# Substitutions in a nanobody designed against an SH3 domain-containing protein

The target is an SH3 domain-containing protein from Actinomycetota.

Target sequence: MDPRGAAGGNHVLTCRIIHDHVASYPDAPVFSAGEELTVESRETVWEGWVWCVNREGRGAWVPEGFVTRRGGVCTALRDYDSSELNVRAGDVVEVHEEAAGWLWCRDREGRWGWIPAFCTERREA

Starting nanobody, numbered sequentially along the chain: QVKLEESGGGSVQAGGSLRLSCAASGHDIIYSAIGWFRQVPGKEREGVARILIVLERKWYADSVRDRFTISQDNAKNTVYLQMNSLKLEDTAIYYCTLRRGPHLSYEEEDLVWGQGTQVTVSS

Backbone model:
């Protein structure tokens, strides 16, 4: 479940981007809590992510902690948006969530998406 | 354009060792994933090892896990594959591969490929 670092004020953290990130996929599915997904094998170097495909055949990387798996069938434990955020070094974003080395962020134009933590001044998530 | 130059291939007897090198040019590899695929002629390529440079996160195929070691020399923009206890089935063309940026996928269609270097293991 979620981080334990948010003692004290419930303030949204901002951070500066130190390395550009370009989204890997032009279209990113959204999964709903309770949705059944299929786990499929796909190559990655990132620990803690699984490739999940919905009944419509759309796939996305999902943090392992956001799904539960039983015999090759998995279920989304929460609403999940797989969008990645396009950012450039020098941008400032709000950081809302951390999962498996990636940050769920919101830019100044209100766009949401995942970016690798080491692309930001935080370096780690 | 990024280019990958492999070296260190050759012939060796079973039980021997080789070290492959992959030097990258035209791109700073610090935020990239770099790795190795191998291919026996007539068969599909298979992943061997890869590393996410900035975090030093390493992955190995089960068939090589305790025999091969991937490492980096960031000053030379180079990745190495140390292959120990080589077996006949390790005979293949070894390709250095690079995935630009810190993306989740390491799929063949997203990779930059070197030209390959032959490794031949004999009894």
């Amino acid at each position: 479940m979620d981080p334990r670092g948010a003692a004290g004020g419930n303030h949204v953290l901002t951070c500066r981007i130190i390395h550009d990130h370009v989204a890997s996929y032009p279209d990113a599915p959204v999964f709903s809590a309770g949705e059944e997904l299929t786990v499929e094998s796909r190559e990655t170097v990132w620990e803690g992510w699984v490739w999940c495909v919905n009944r419509e055949g759309r796939g996305a990387w999902v943090p392992e902690g956001f799904v539960t798996r039983r015999g090759g069938v998995c279920t989304a434990l929460r609403d999940y948006d797989s969008s990645e955020l396009n950012v450039r070094a020098g941008d400032v974003v709000e950081v809302h969530e951390e999962a498996a080395g990636w940050l769920w962020c919101r830019d100044r134009e209100g766009r949401w998406g995942w970016i690798p933590a080491f692309c930001t001044e935080r370096r780690e998530a | 354009q990024v280019k990958l130059e492999e070296s260190g291939g050759g012939s060796v007897q079973a039980g021997g060792s080789l070290r492959l090198s992959c030097a990258a040019s035209g791109h700073d590899i610090i935020y990239s994933a770099i790795g190795w695929f191998r291919q026996v002629p007539g068969k599909e390529r298979e992943g061997v090892a890869r590393i996410l440079i900035v975090l030093e996160r390493k992955w190995y195929a089960d068939s090589v896990r305790d025999r091969f070691t991937i490492s980096q020399d960031n000053a030379k923009n180079t990745v190495y594959l140390q292959m120990n206890s080589l077996k006949l089935e390790d005979t293949a063309i070894y390709y250095c591969t690079l995935r630009r940026g810190p993306h989740l996928s390491y799929e063949e269609e997203d990779l930059v490929w070197g030209q390959g270097t032959q490794v031949t293991v004999s009894s």

Every structure and binding outcome described here is computed rather than measured.

## 1. A33V/G101R

With A33V/G101R, the modelled interface improves over the starting design, the initial template. In CDR1, valine keeps alanine's contact with target V45 while offering more nonpolar surface. In CDR3, R101 reaches target V22, where glycine had no lasting contact. Either substitution could be responsible, and both enter the template.

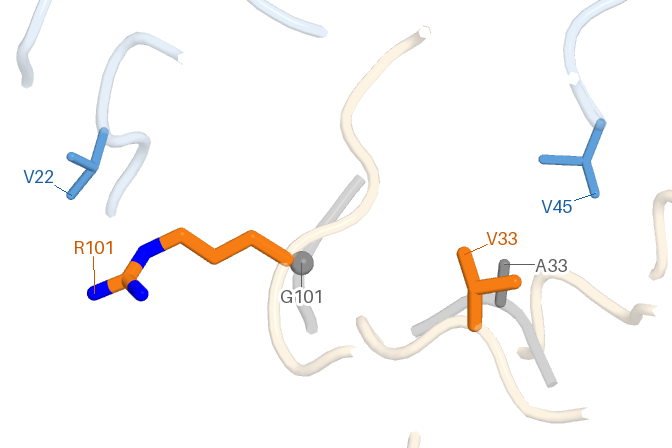
A33V/G101R near target V22 and V45, with old side chains gray, new ones orange and target residues blue. Only one of the repeated predictions is pictured each time, with dashes for its possible hydrogen bonds; the text counts only contacts that most of the models share.

## 2. R50Y/V54Y/L104V

Predicted affinity falls sharply with R50Y/V54Y/L104V. The mutant yields no reliable pose, so only the template's contacts offer clues. There, R50 forms a salt bridge with target E43, V54 rests against target F118, and L104 sits among target W46, W49, W61 and W102. Tyrosine lacks arginine's charge, and valine may be too short for the tryptophan cluster.

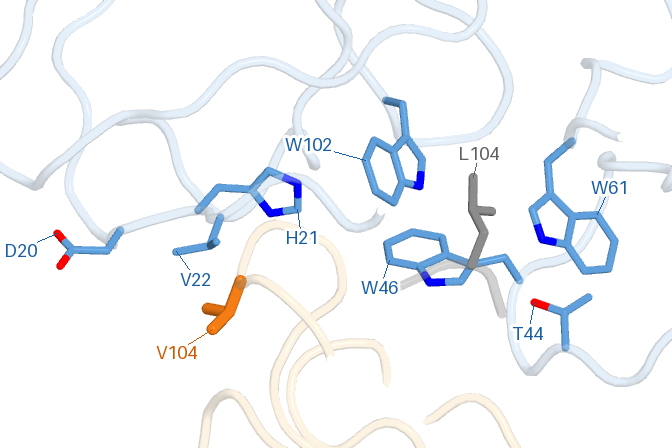
L104V, laid onto the template's pose, near target T44, W46, W61 and W102.

## 3. R57W

R57W is a far poorer predicted binder and cannot be placed with confidence. The template's arginine, in CDR2, only grazes target V45 and E47, so little direct contact is at stake. The rigid indole may be too bulky here.

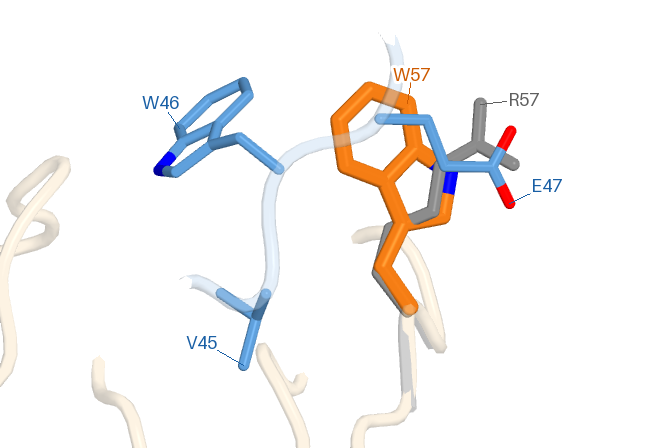
R57W beside target V45, W46 and E47.

## 4. R57N

R57N outperforms the template in silico. Where arginine made glancing contact, asparagine lies against target V45 and hydrogen-bonds to its backbone. A short, neutral polar side chain appears to suit this exposed stretch of main chain. N57 is carried forward.

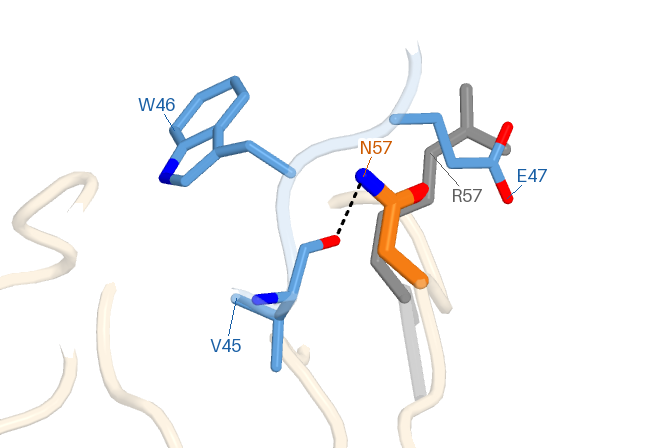
R57N beside target V45, W46 and E47.

## 5. P102I/S105N

The modelled interface deteriorates greatly with P102I/S105N, and the pose shifts. I102 touches target W46, W102 and F118 but lacks proline's backbone hydrogen bond to W46. N105 trades serine's hydrogen bond to target W61 for contact with target P29. Binder L104 also leaves target T44 and W46, suggesting that CDR3 is seated less well despite some new bonds.

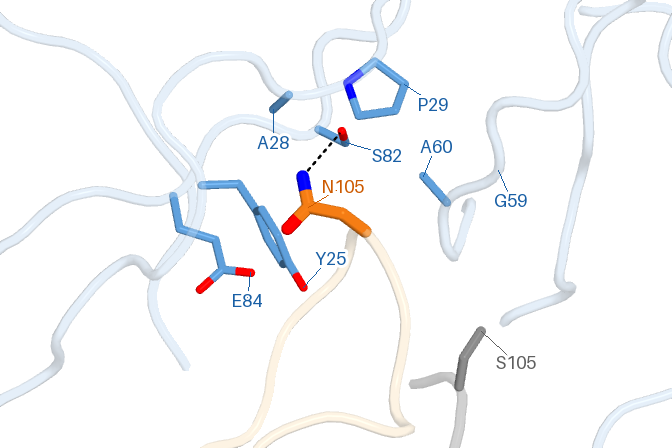
S105N near target Y25, P29 and E84, with the old binder laid onto the new pose.

## 6. Y31Q

Y31Q leaves predicted affinity essentially unchanged. Glutamine lies against target H19 and F118 as tyrosine does, so an aromatic ring seems dispensable at this CDR1 position. The template keeps Y31.

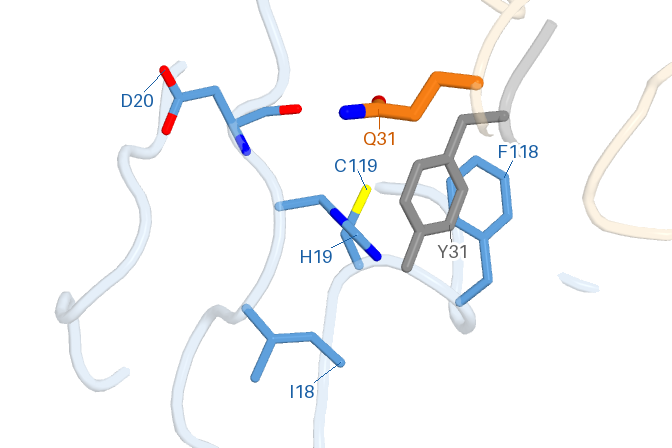
Y31Q beside target H19 and F118.

## 7. R50K

Predicted binding is weaker with R50K. Lysine preserves the salt bridge to target E43 but loses contact with target V45. Backbone hydrogen bonds from binder P102 and L104 to target W46 and T44 also disappear, while L104 gains one to target W61. Charge alone seems insufficient, and arginine's longer reach and flat guanidinium may matter.

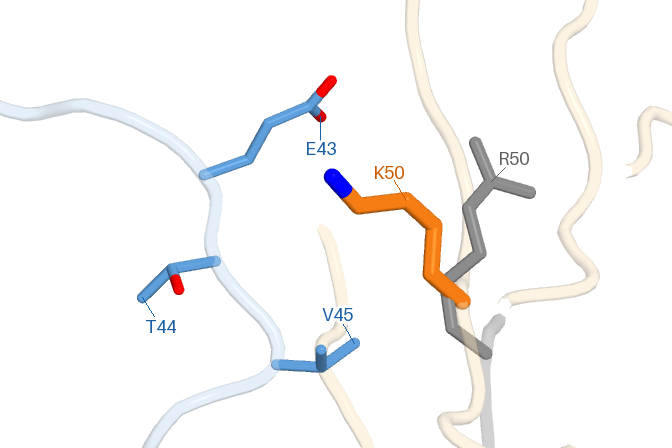
R50K beside target E43, T44 and V45.

## 8. R99L

R99L performs about as well as the template in silico. Neither side chain at this CDR3 position holds a contact with the target. Binder Y106 gains a hydrogen bond to target E43 and binder R50 leaves target V45, with no net effect. R99 stays.

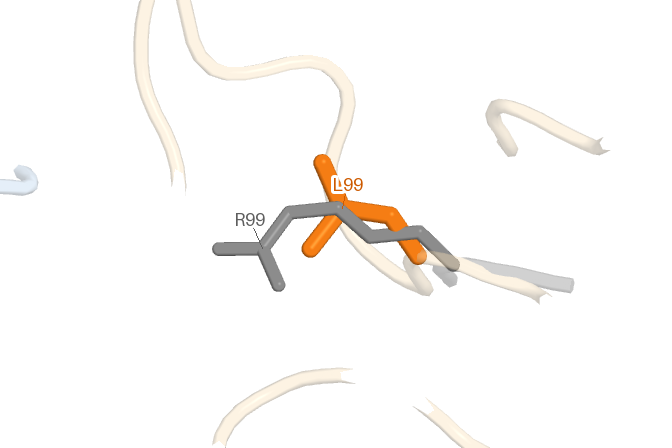
R99L, with no target residue close enough to draw.

## 9. V54I/R101S/L104Y

Predicted affinity falls with V54I/R101S/L104Y. I54 still meets target F118, and Y104 retains leucine's contacts in the tryptophan cluster, but S101 loses target V22. Binder R50 also exchanges its salt bridge with target E43 for a hydrogen bond to that residue's backbone. These losses may explain the decline, though no substitution is isolated.

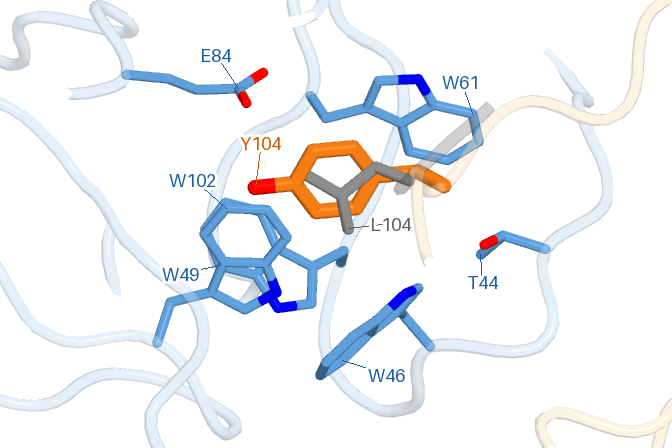
L104Y among target T44, W46, W49, W61, E84 and W102.

## 10. R50H/W59K/S105W

R50H/W59K/S105W underperforms by a wide margin in silico. H50 loses the salt bridge to target E43, and K59 touches target T44 and V45 where tryptophan covered E43. W105 rests against target Y25, W51 and W61 but gives up serine's hydrogen bond to W61. The added aromatic contact apparently cannot offset the loosened hold on E43.

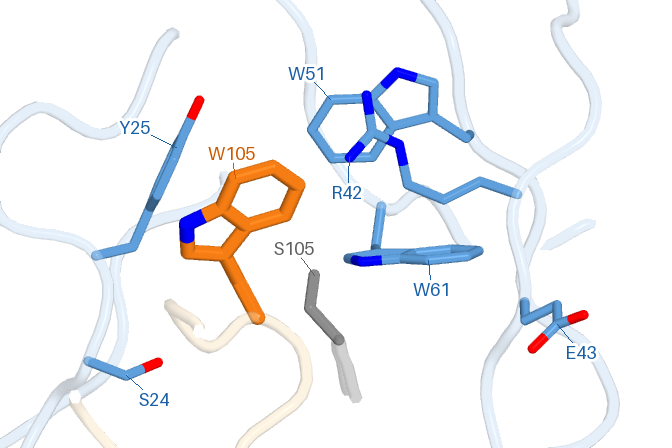
S105W near target S24, Y25, W51 and W61.

## 11. Y31H/V54P/R101D

Y31H/V54P/R101D is a poorer predicted binder. H31 adds a hydrogen bond to target H19, and D101 hydrogen-bonds to target H21 and the V22 backbone. However, P54 loses valine's contact with target F118, and neighbouring binder L55 leaves target W46 and F118. Proline may distort CDR2, costing more in nonpolar contact than the polar bonds return.

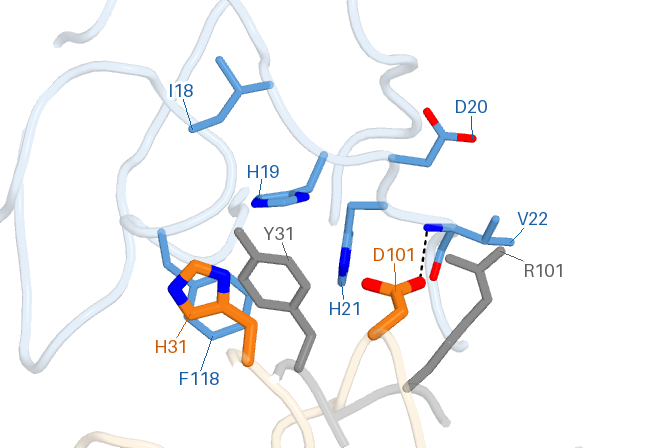
Y31H/R101D near target H19, H21, V22 and F118.

## 12. N57R/R100V/P102V

Predicted binding is much weaker with N57R/R100V/P102V. R57 touches target V45 without asparagine's hydrogen bond, reversing an earlier gain. V102 contacts target W46 and F118 but, like isoleucine, lacks proline's backbone bond to W46. Position 100 stays clear of the target with either residue, so any effect there is probably indirect.

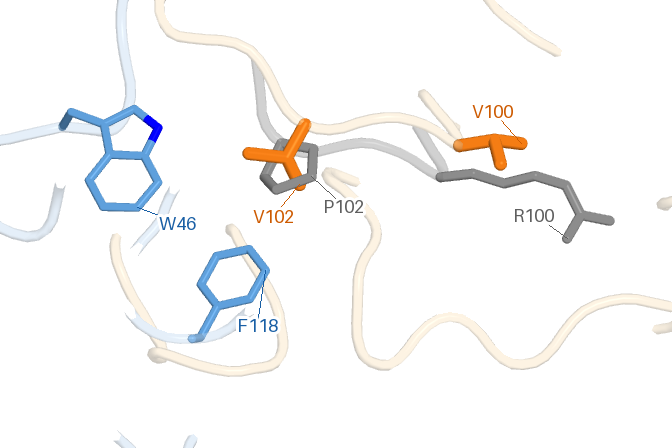
P102V/R100V, shown with target W46 and F118.

## 13. L55A/N57D/Y106F

With L55A/N57D/Y106F, the modelled interface deteriorates markedly. Alanine no longer reaches target W46 and F118, which leucine covered. D57 loses the hydrogen bond to target V45, plausibly because a carboxylate cannot donate one, and brings negative charge near target E47. F106 keeps tyrosine's contact with target E43, making it the least likely cause.

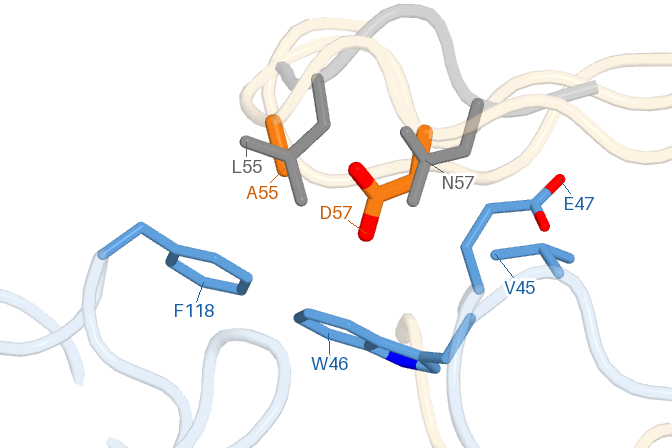
N57D/L55A near target V45, W46, E47 and F118.

## 14. R50A/R101K

R50A/R101K causes a large fall in predicted affinity. Alanine removes the salt bridge to target E43, and K101 only brushes target V22. Binder Y106 also loses E43, and binder S105 loses its hydrogen bond to target W61. This is consistent with R50 helping to hold CDR3 in place, although K101 may contribute.

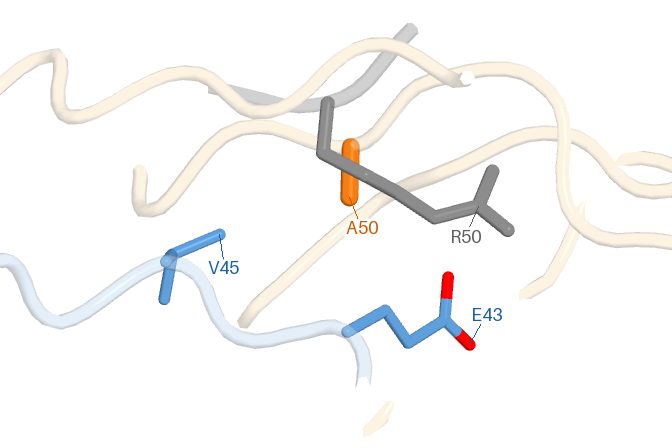
R50A beside target E43 and V45.

## 15. N57S/R99L/H103G

Predicted binding is stronger with N57S/R99L/H103G. Serine preserves the hydrogen bond to the target V45 backbone, and L99 remains out of contact. Histidine only skimmed the target, whereas G103 takes over from binder P102 in bonding to target W46 through its backbone.

Binder R101 gains a salt bridge to target D20, and binder L104 gains backbone bonds to target S24 and W61. Glycine may let CDR3 settle closer, but its effect is not isolated. All three substitutions enter the template.

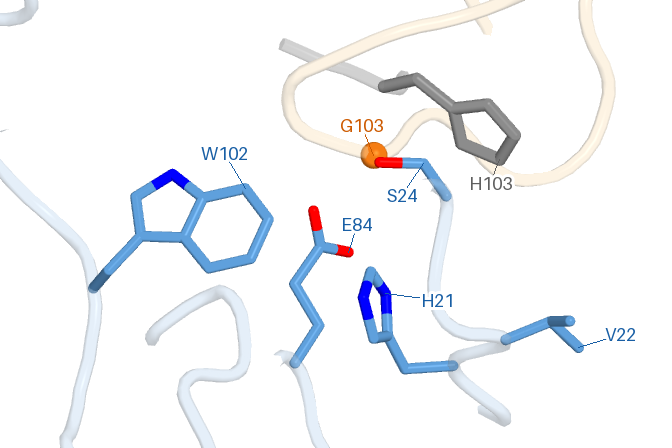
H103G near target H21, V22, S24, E84 and W102.

## 16. L55F/S57V

L55F/S57V is a much poorer predicted binder. F55 keeps target W46 but loses F118, as does binder V54. V57 touches target E47 and has no hydroxyl to bond with the V45 backbone. Binder R101 also moves from target D20 toward H19 and F118, suggesting that the disturbance spreads beyond CDR2.

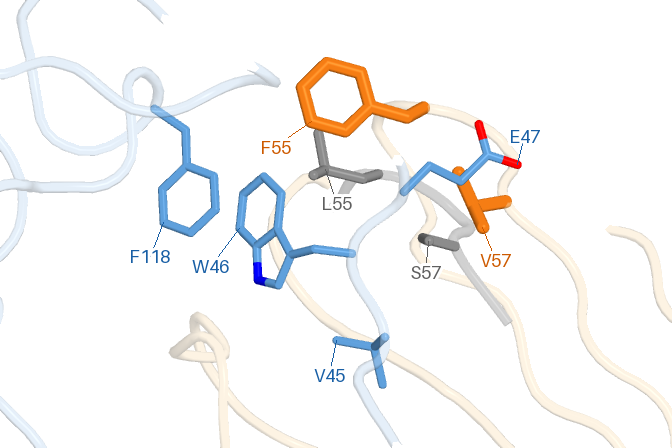
L55F/S57V near target V45, W46, E47 and F118.

## 17. R101K

With R101K, predicted binding holds roughly steady. Lysine keeps the salt bridge to target D20, though it loses arginine's close packing there. In this template, positive charge seems to be what matters at the position. R101 is retained.

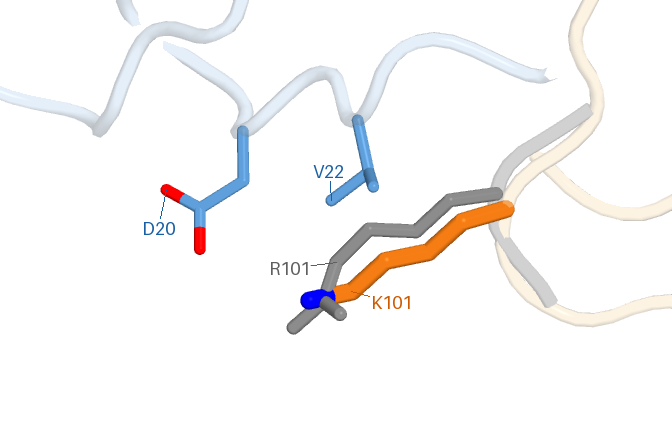
R101K beside target D20 and V22.

## Final design and target preferences

The best design is mutant 15, which carries A33V/R57S/R99L/G101R/H103G relative to the start. It is a far better predicted binder than the starting nanobody, and its interface is modelled with confidence.

Final sequence: QVKLEESGGGSVQAGGSLRLSCAASGHDIIYSVIGWFRQVPGKEREGVARILIVLESKWYADSVRDRFTISQDNAKNTVYLQMNSLKLEDTAIYYCTLLRRPGLSYEEEDLVWGQGTQVTVSS

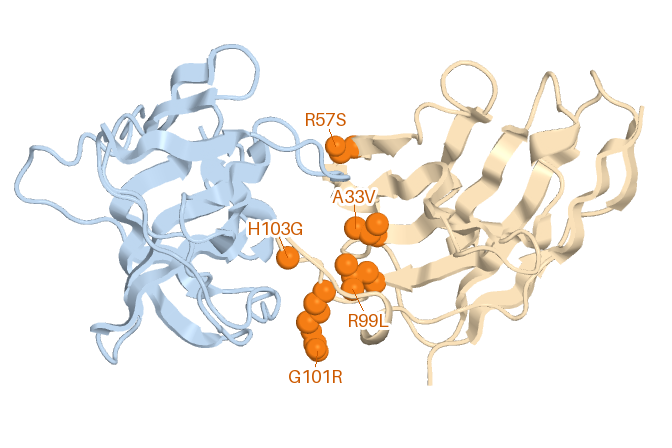
The final complex, with the target pale blue, the binder pale orange and side chains that differ from the start as orange spheres.

The predictions favor nonpolar contacts flanked by charge pairs. Binder L104 occupies the cluster of target W46, W49, W61 and W102, while binder V33, L52, V54 and L55 cover target V45, W46 and F118. Binder R50 pairs with target E43, supported by W59 and Y106, and arginine or lysine at binder position 101 pairs with target D20.

Elsewhere on the binder, they favor a small neutral hydrogen-bond donor at 57, asparagine or serine, facing the target V45 backbone. The best CDR3 combines P102, G103 and S105, and bonds to target S24, W46 and W61 largely through its backbone. Position 31 tolerates glutamine, and 99 tolerates leucine.

The predictions disfavor replacing R50, even with lysine, and placing bulky, charged or nonpolar residues at 57. Mutants that alter V54, L55, P102, L104 or S105 also fare worse, although those substitutions appear only in combination.